# Tuning a nanobody against a Hikeshi-like domain protein

The target, a Hikeshi-like domain-containing protein from Sordariales: MVMYGYLLVYHERRSVPAHWAFFVTDEENGQSGRVYHAVGSPFTGYQVEVKPSYSLANTRRRYSIIFLGQIADSWRDQLSGYANNVAAPGISPSPLDPFAGQNCQNWLEAFIQKLVSEGILDSSALDTLSEAPKV

The starting nanobody (VHH): QVQLVETGGGLVQPGGSLKLSCAASGSTLSNKIVGWYRQAPGKQRELVATMISEDRIYSEDSVKGRFTISRDNAKNTVYLQMNSLKPEDTAVYYCNAISPSDPYNFYWGQGTQVTVSS

Folding the sequences together gives this model.
Amino acid sequence: MVMYGYLLVYHERRSVPAHWAFFVTDEENGQSGRVYHAVGSPFTGYQVEVKPSYSLANTRRRYSIIFLGQIADSWRDQLSGYANNVAAPGISPSPLDPFAGQNCQNWLEAFIQKLVSEGILDSSALDTLSEAPKV
Amino acid sequence: QVQLVETGGGLVQPGGSLKLSCAASGSTLSNKIVGWYRQAPGKQRELVATMISEDRIYSEDSVKGRFTISRDNAKNTVYLQMNSLKPEDTAVYYCNAISPSDPYNFYWGQGTQVTVSS
């Protein structure tokens, strides 16, 4: 009846912003699910990517996982549509400073804001996102 | 690793043209994102133009229509054709190569001076 939404935070090094992704599972604390994120860099710009099948067991990257809220199962087939309608950032005008301009974290904030405004996620998800690690 | 050498700078009058070259050694440029940056005295280095791929080229607004980035993979060289030069274009110009998989591990040349003055 419900899916579980998480923020995945992939930590790089302190001189580079963490990569943020939205991870949706069918089971609480599930190890597999769907991923929604903007991929790219300030040098290339970003594109929305939806991974329909992703397993946490397949990454050797350092990551944190943070619960954002429950999603009614009836929204399952609509999430990709919402993600693809949130514009991903373009090439940065100041790409040498990875903390200047817009990046994958800004895209994820906009995506979660959209889900909250549609009643898909509770507004507490935005508070959680505001406190999430940025590096 | 990759070494980059810029040439082609010099003194030119307003409205003139220059073509900058950046020759690479130690690795091929064909699989890299290449770009040109410039730095005037006392200012931060700023992006001028970048070639993410042959079909994806970006130029900063103040140089659009005047500057053209291009690449010759056979010569392992990237170019910046600079037309309609203005005094505001006076700077040291640097070329840059970036691996797409690690974009903050930069390769820079030593730079070439461009001076636009009457």

The site lay on target loops, around R13 and V16, the S41–T44 stretch, and the segment from I91 to P98. At the start, the binder's CDR3 met the first two regions and reached P98, its CDR2 lay against T44 and I91, and its framework residues Y37, R45 and W108 surrounded target L96.

All structures and outcomes here are unverified predictions from a structural model. Numbering runs sequentially along each chain rather than following an antibody scheme. Mutations are always in the binder, and "the template" means the best design up to that point.

## 1. I52R

The interface of I52R was predicted to be worse than the template's. In CDR2, I52 had rested against target T44 and I91, whereas the arginine variant could not be placed reliably. A long, charged side chain was probably a poor partner for these small, uncharged neighbours.

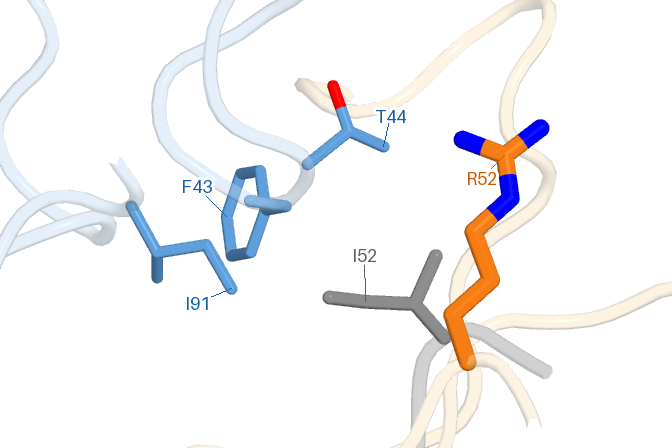
I52R near target F43, T44 and I91, with the old side chain in gray, the new one in orange and target residues in blue. The close-ups each come from a single predicted structure, whose polar contacts are dashed; the text follows the consensus of the predictions, so the two can differ.

## 2. I98S

Variant I98S behaved as a compromised binder in the model. CDR3 residue I98 had leaned on target F43, and with serine the binding geometry became uncertain. A short hydroxyl side chain offers an aromatic ring little nonpolar surface, which may explain the loss.

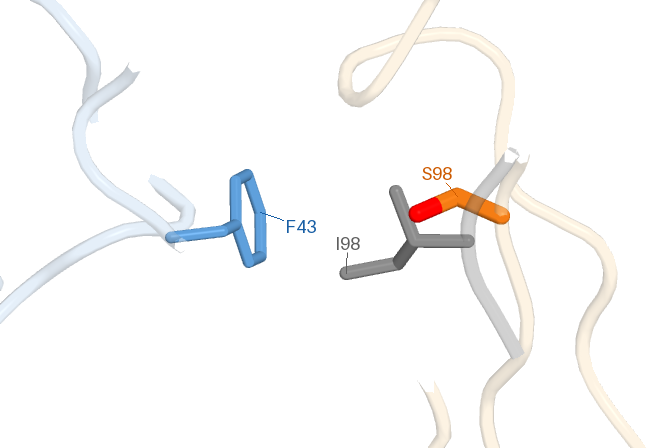
I98S beside target F43.

## 3. Y104R

When Y104R was introduced, predicted binding weakened. The CDR3 tyrosine had covered target P42, F43 and P98, while arginine gave no dependable pose. Aromatic faces sit well against proline rings, so the mutation likely removed useful packing, and it may also have put a positive charge near target R13.

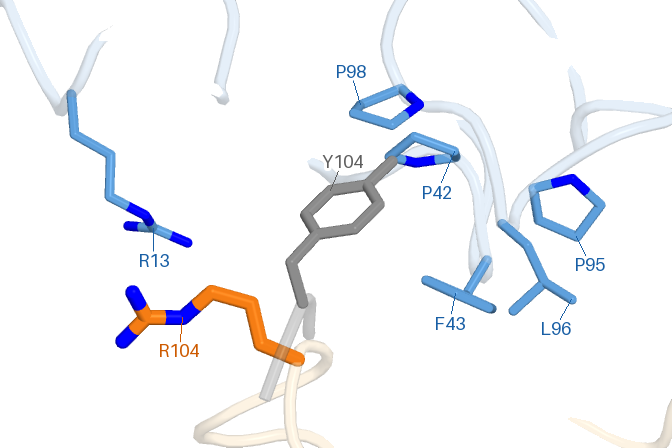
Y104R with target R13, P42, F43, P95, L96 and P98.

## 4. I98A

I98A gave a poorer computed interface than the template, again without a trustworthy pose. Alanine is nonpolar, so serine's hydroxyl could hardly have been the whole problem. Both results suggested that this position needed enough bulk to reach target F43.

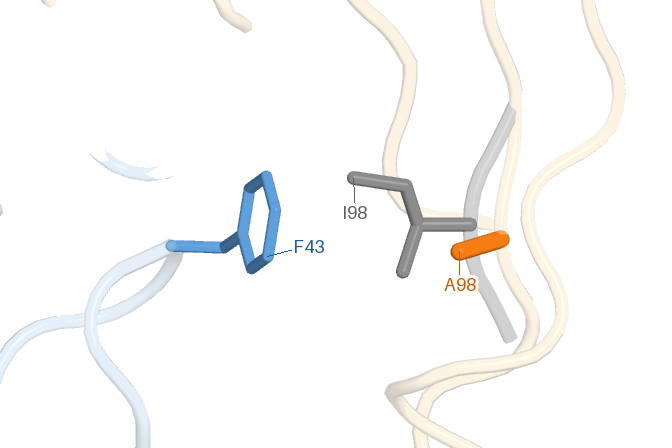
I98A beside target F43, with the variant laid onto the earlier design's pose.

## 5. I52P, Y58H and P103V

The variant combining I52P, Y58H and P103V was modelled as an improved binder and became the template. In CDR2, P52 kept isoleucine's contacts with target T44 and I91, and H58 took over tyrosine's contact with I91. In CDR3, V103 touched target F43 as well as S41, where proline had reached only S41. The unchanged CDR1 residue I33 also gained contact with F43.

Fuller enclosure of that phenylalanine was a plausible source of the gain, but no single mutation could be credited.

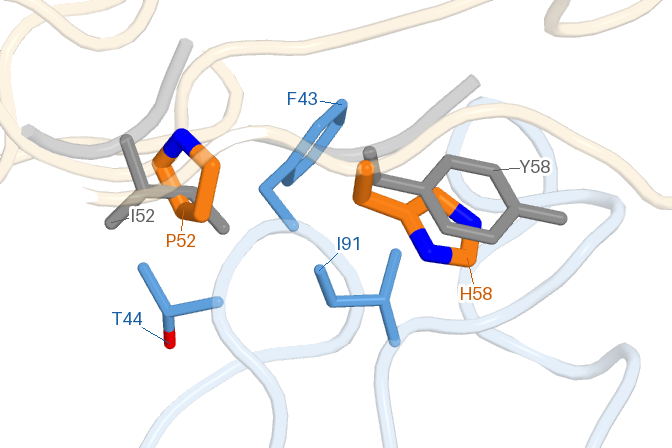
I52P and Y58H with target F43, T44 and I91.

## 6. I33W

With I33W, expected binding fell sharply. I33 had been tucked against target F43 and T44, and the model found no convincing arrangement with tryptophan. The large, rigid indole probably did not fit the space that isoleucine occupied.

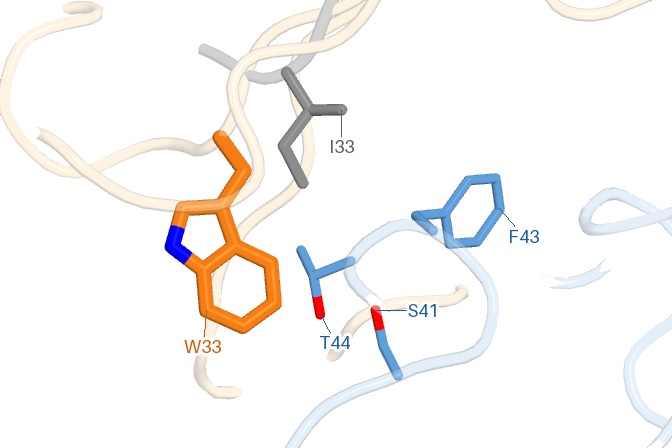
I33W near target S41, F43 and T44.

## 7. Y104W

The predicted interface of Y104W was better than the template's, and the mutation was carried forward. In this template, tyrosine contacted target V16, F43 and P98. Tryptophan kept all three and added P42. Its broader ring seemed to cover this nonpolar patch more completely, consistent with the earlier setback when arginine replaced the aromatic.

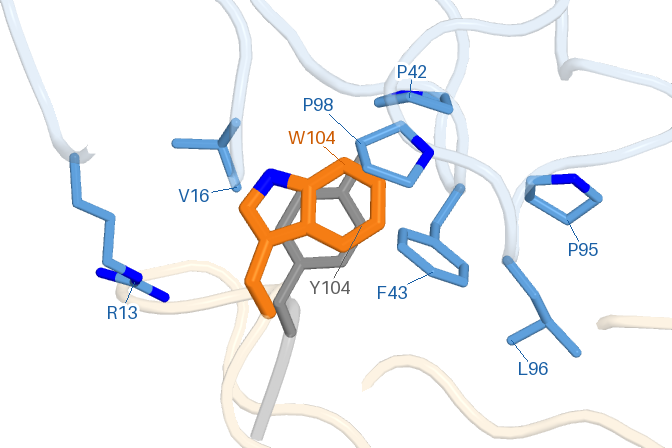
Y104W with target R13, V16, P42, F43, P95, L96 and P98.

## 8. P52L

Variant P52L came out as a severely compromised binder in the prediction. Proline's contacts with target T44 and I91 gave way to an ill-defined complex. Leucine is hydrophobic too, so shape or proline's restraint of the CDR2 backbone may have mattered more than greasiness.

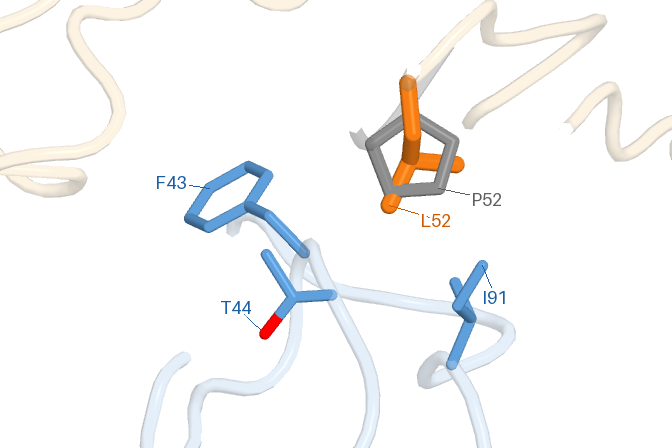
P52L near target F43, T44 and I91.

## 9. P52V

Introducing P52V greatly weakened predicted binding. Valine still touched target T44 but missed I91, and binder I33 lost its contact with target F43. Since valine is close to proline in size, bulk alone was an unlikely explanation. Position 52 appeared to influence how the neighbouring CDR1 settled on the target.

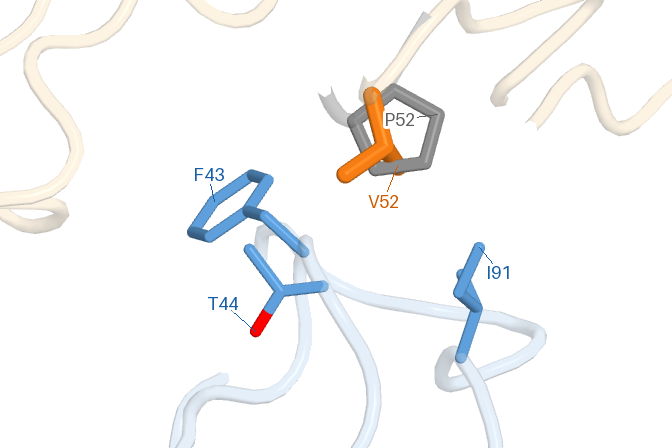
P52V with target F43, T44 and I91.

## 10. T50S, P52I and D102E

Together, T50S, P52I and D102E produced a worse modelled interface than the template. CDR2 residue T50 had only grazed target F43 and I91, and serine made no lasting contact. The restored I52 reached T44 and I91 just as proline had. In CDR3, neither D102 nor E102 engaged the target consistently, although D102 had formed a salt bridge with target R13 in the starting design.

Binder I33 again lost target F43. That echoed P52V, but the blame could not be divided among the mutations.

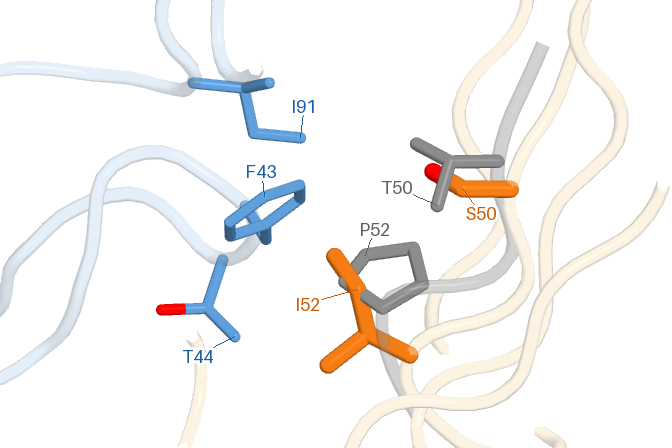
P52I and T50S with target F43, T44 and I91.

## 11. I33T

Variant I33T was predicted to be a much poorer binder. Threonine merely brushed target F43 and T44, where isoleucine had made solid contact, and binder P52 lost target I91. A new contact between framework Y37 and target P95 did not make up for this. Threonine shares isoleucine's branching but is shorter and polar, so it probably left the space underfilled.

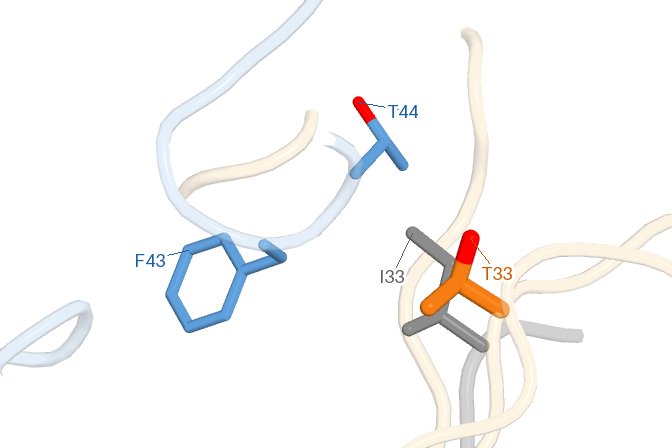
I33T beside target F43 and T44.

## 12. F106I

Once F106I was introduced, computed binding improved, and this variant became the template. The CDR3 phenylalanine had touched target F43 and L96. Isoleucine kept only F43, while framework Y37 picked up target P95. The smaller side chain may have let the target loop settle against the framework, though this exchange of contacts did not clearly explain the gain.

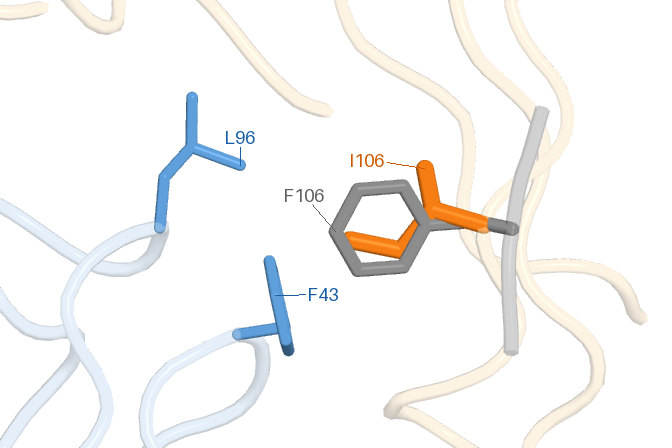
F106I with target F43 and L96.

## 13. P52L on the updated template

P52L, now alongside I106, gave a worse predicted interface than the template, though the drop was smaller than before. This time leucine could be seen contacting target T44 and I91, but binder I33 lost both F43 and T44. Keeping the local contacts was apparently not enough when those of CDR1 were disturbed.

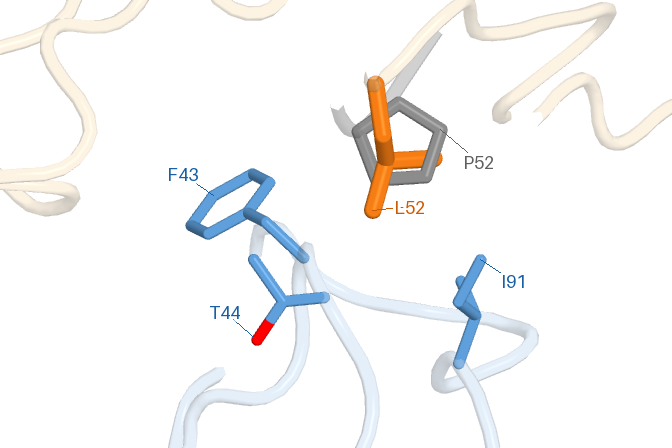
P52L in the updated template, near target F43, T44 and I91.

## 14. I33L, P52R and I106N

The variant carrying I33L, P52R and I106N behaved as a heavily compromised binder in the model, with no reliable placement. The original residues had covered target F43 (I33 and I106), T44 (I33 and P52) and I91 (P52). Altered branching, an added charge and a polar amide could each have disrupted that packing, and their effects could not be separated.

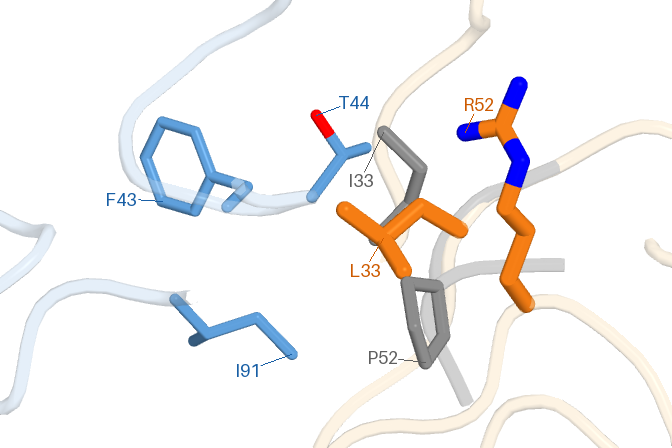
P52R and I33L near target F43, T44 and I91, with the variant laid onto the earlier design's pose.

## 15. P52K

With P52K, binding was expected to weaken markedly. No credible pose emerged to replace proline's fit against target T44 and I91. Like arginine, lysine brought a long, flexible, positively charged side chain to a spot that seemed to prefer a compact, nonpolar one.

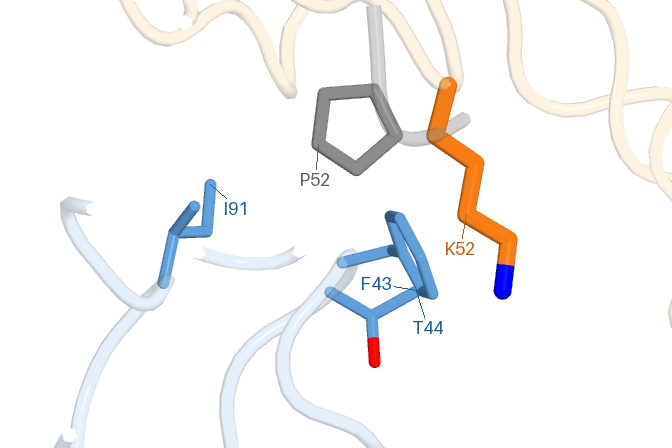
P52K near target F43, T44 and I91, with the variant laid onto the earlier design's pose.

## 16. I33M, V103T and I106L

The computed interface for I33M, V103T and I106L together was far worse than the template's, and the pose was unresolved. All three original residues had touched target F43, with I33 also reaching T44 and V103 reaching S41. The changes were individually modest, but reshaping several sides of the ring's surroundings at once may have been too much. None could be singled out.

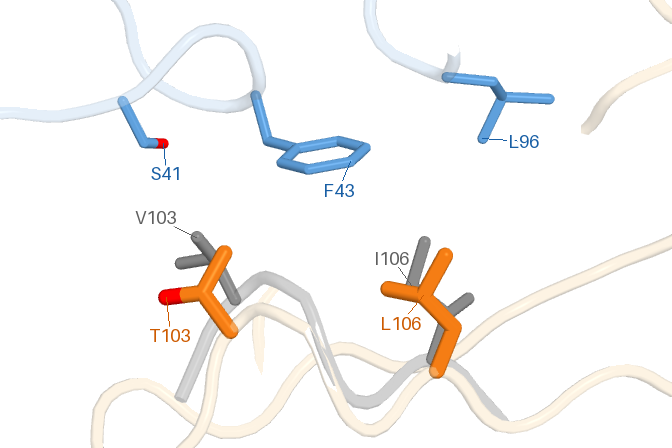
V103T and I106L near target S41, F43 and L96, with the variant laid onto the earlier design's pose.

## The resulting design and what the target wants

The best design was variant 12, carrying I52P, Y58H, P103V, Y104W and F106I. It was predicted to be far better than the start, with a confidently modelled interface.

Its sequence: QVQLVETGGGLVQPGGSLKLSCAASGSTLSNKIVGWYRQAPGKQRELVATMPSEDRIHSEDSVKGRFTISRDNAKNTVYLQMNSLKPEDTAVYYCNAISPSDVWNIYWGQGTQVTVSS

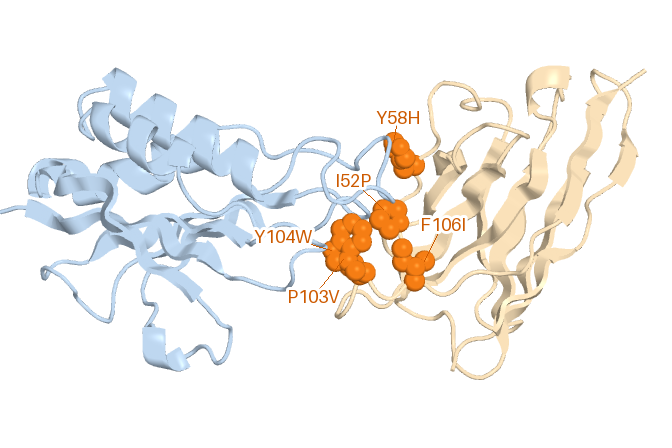
The final complex, with the target in pale blue, the binder in pale orange and the side chains that differ from the start as orange spheres.

The predictions favored a closely fitted, nonpolar surround for target F43, built from binder I33, I98, V103, W104 and I106. Isoleucine was preferred at 33 and 98, and it beat phenylalanine at 106. Position 104 favored a broad aromatic that also spanned target V16, P42 and P98.

At target T44 and I91, the model favored proline at binder position 52, accompanied by H58 against I91 and a hydrogen bond from R56 to the T44 backbone. The framework completed the interface, with Y37, R45 and W108 on target L96 and Y37 and L47 on P95. R56 and these framework residues were never varied, so their preferences remained untested.

The predictions argued against positive charge at 52 or 104, small side chains at 98, and either a bulky ring or a short polar group at 33. Even hydrophobic replacements for P52 fared worse, and wherever their contacts could be read, they had cost I33 its hold on target F43.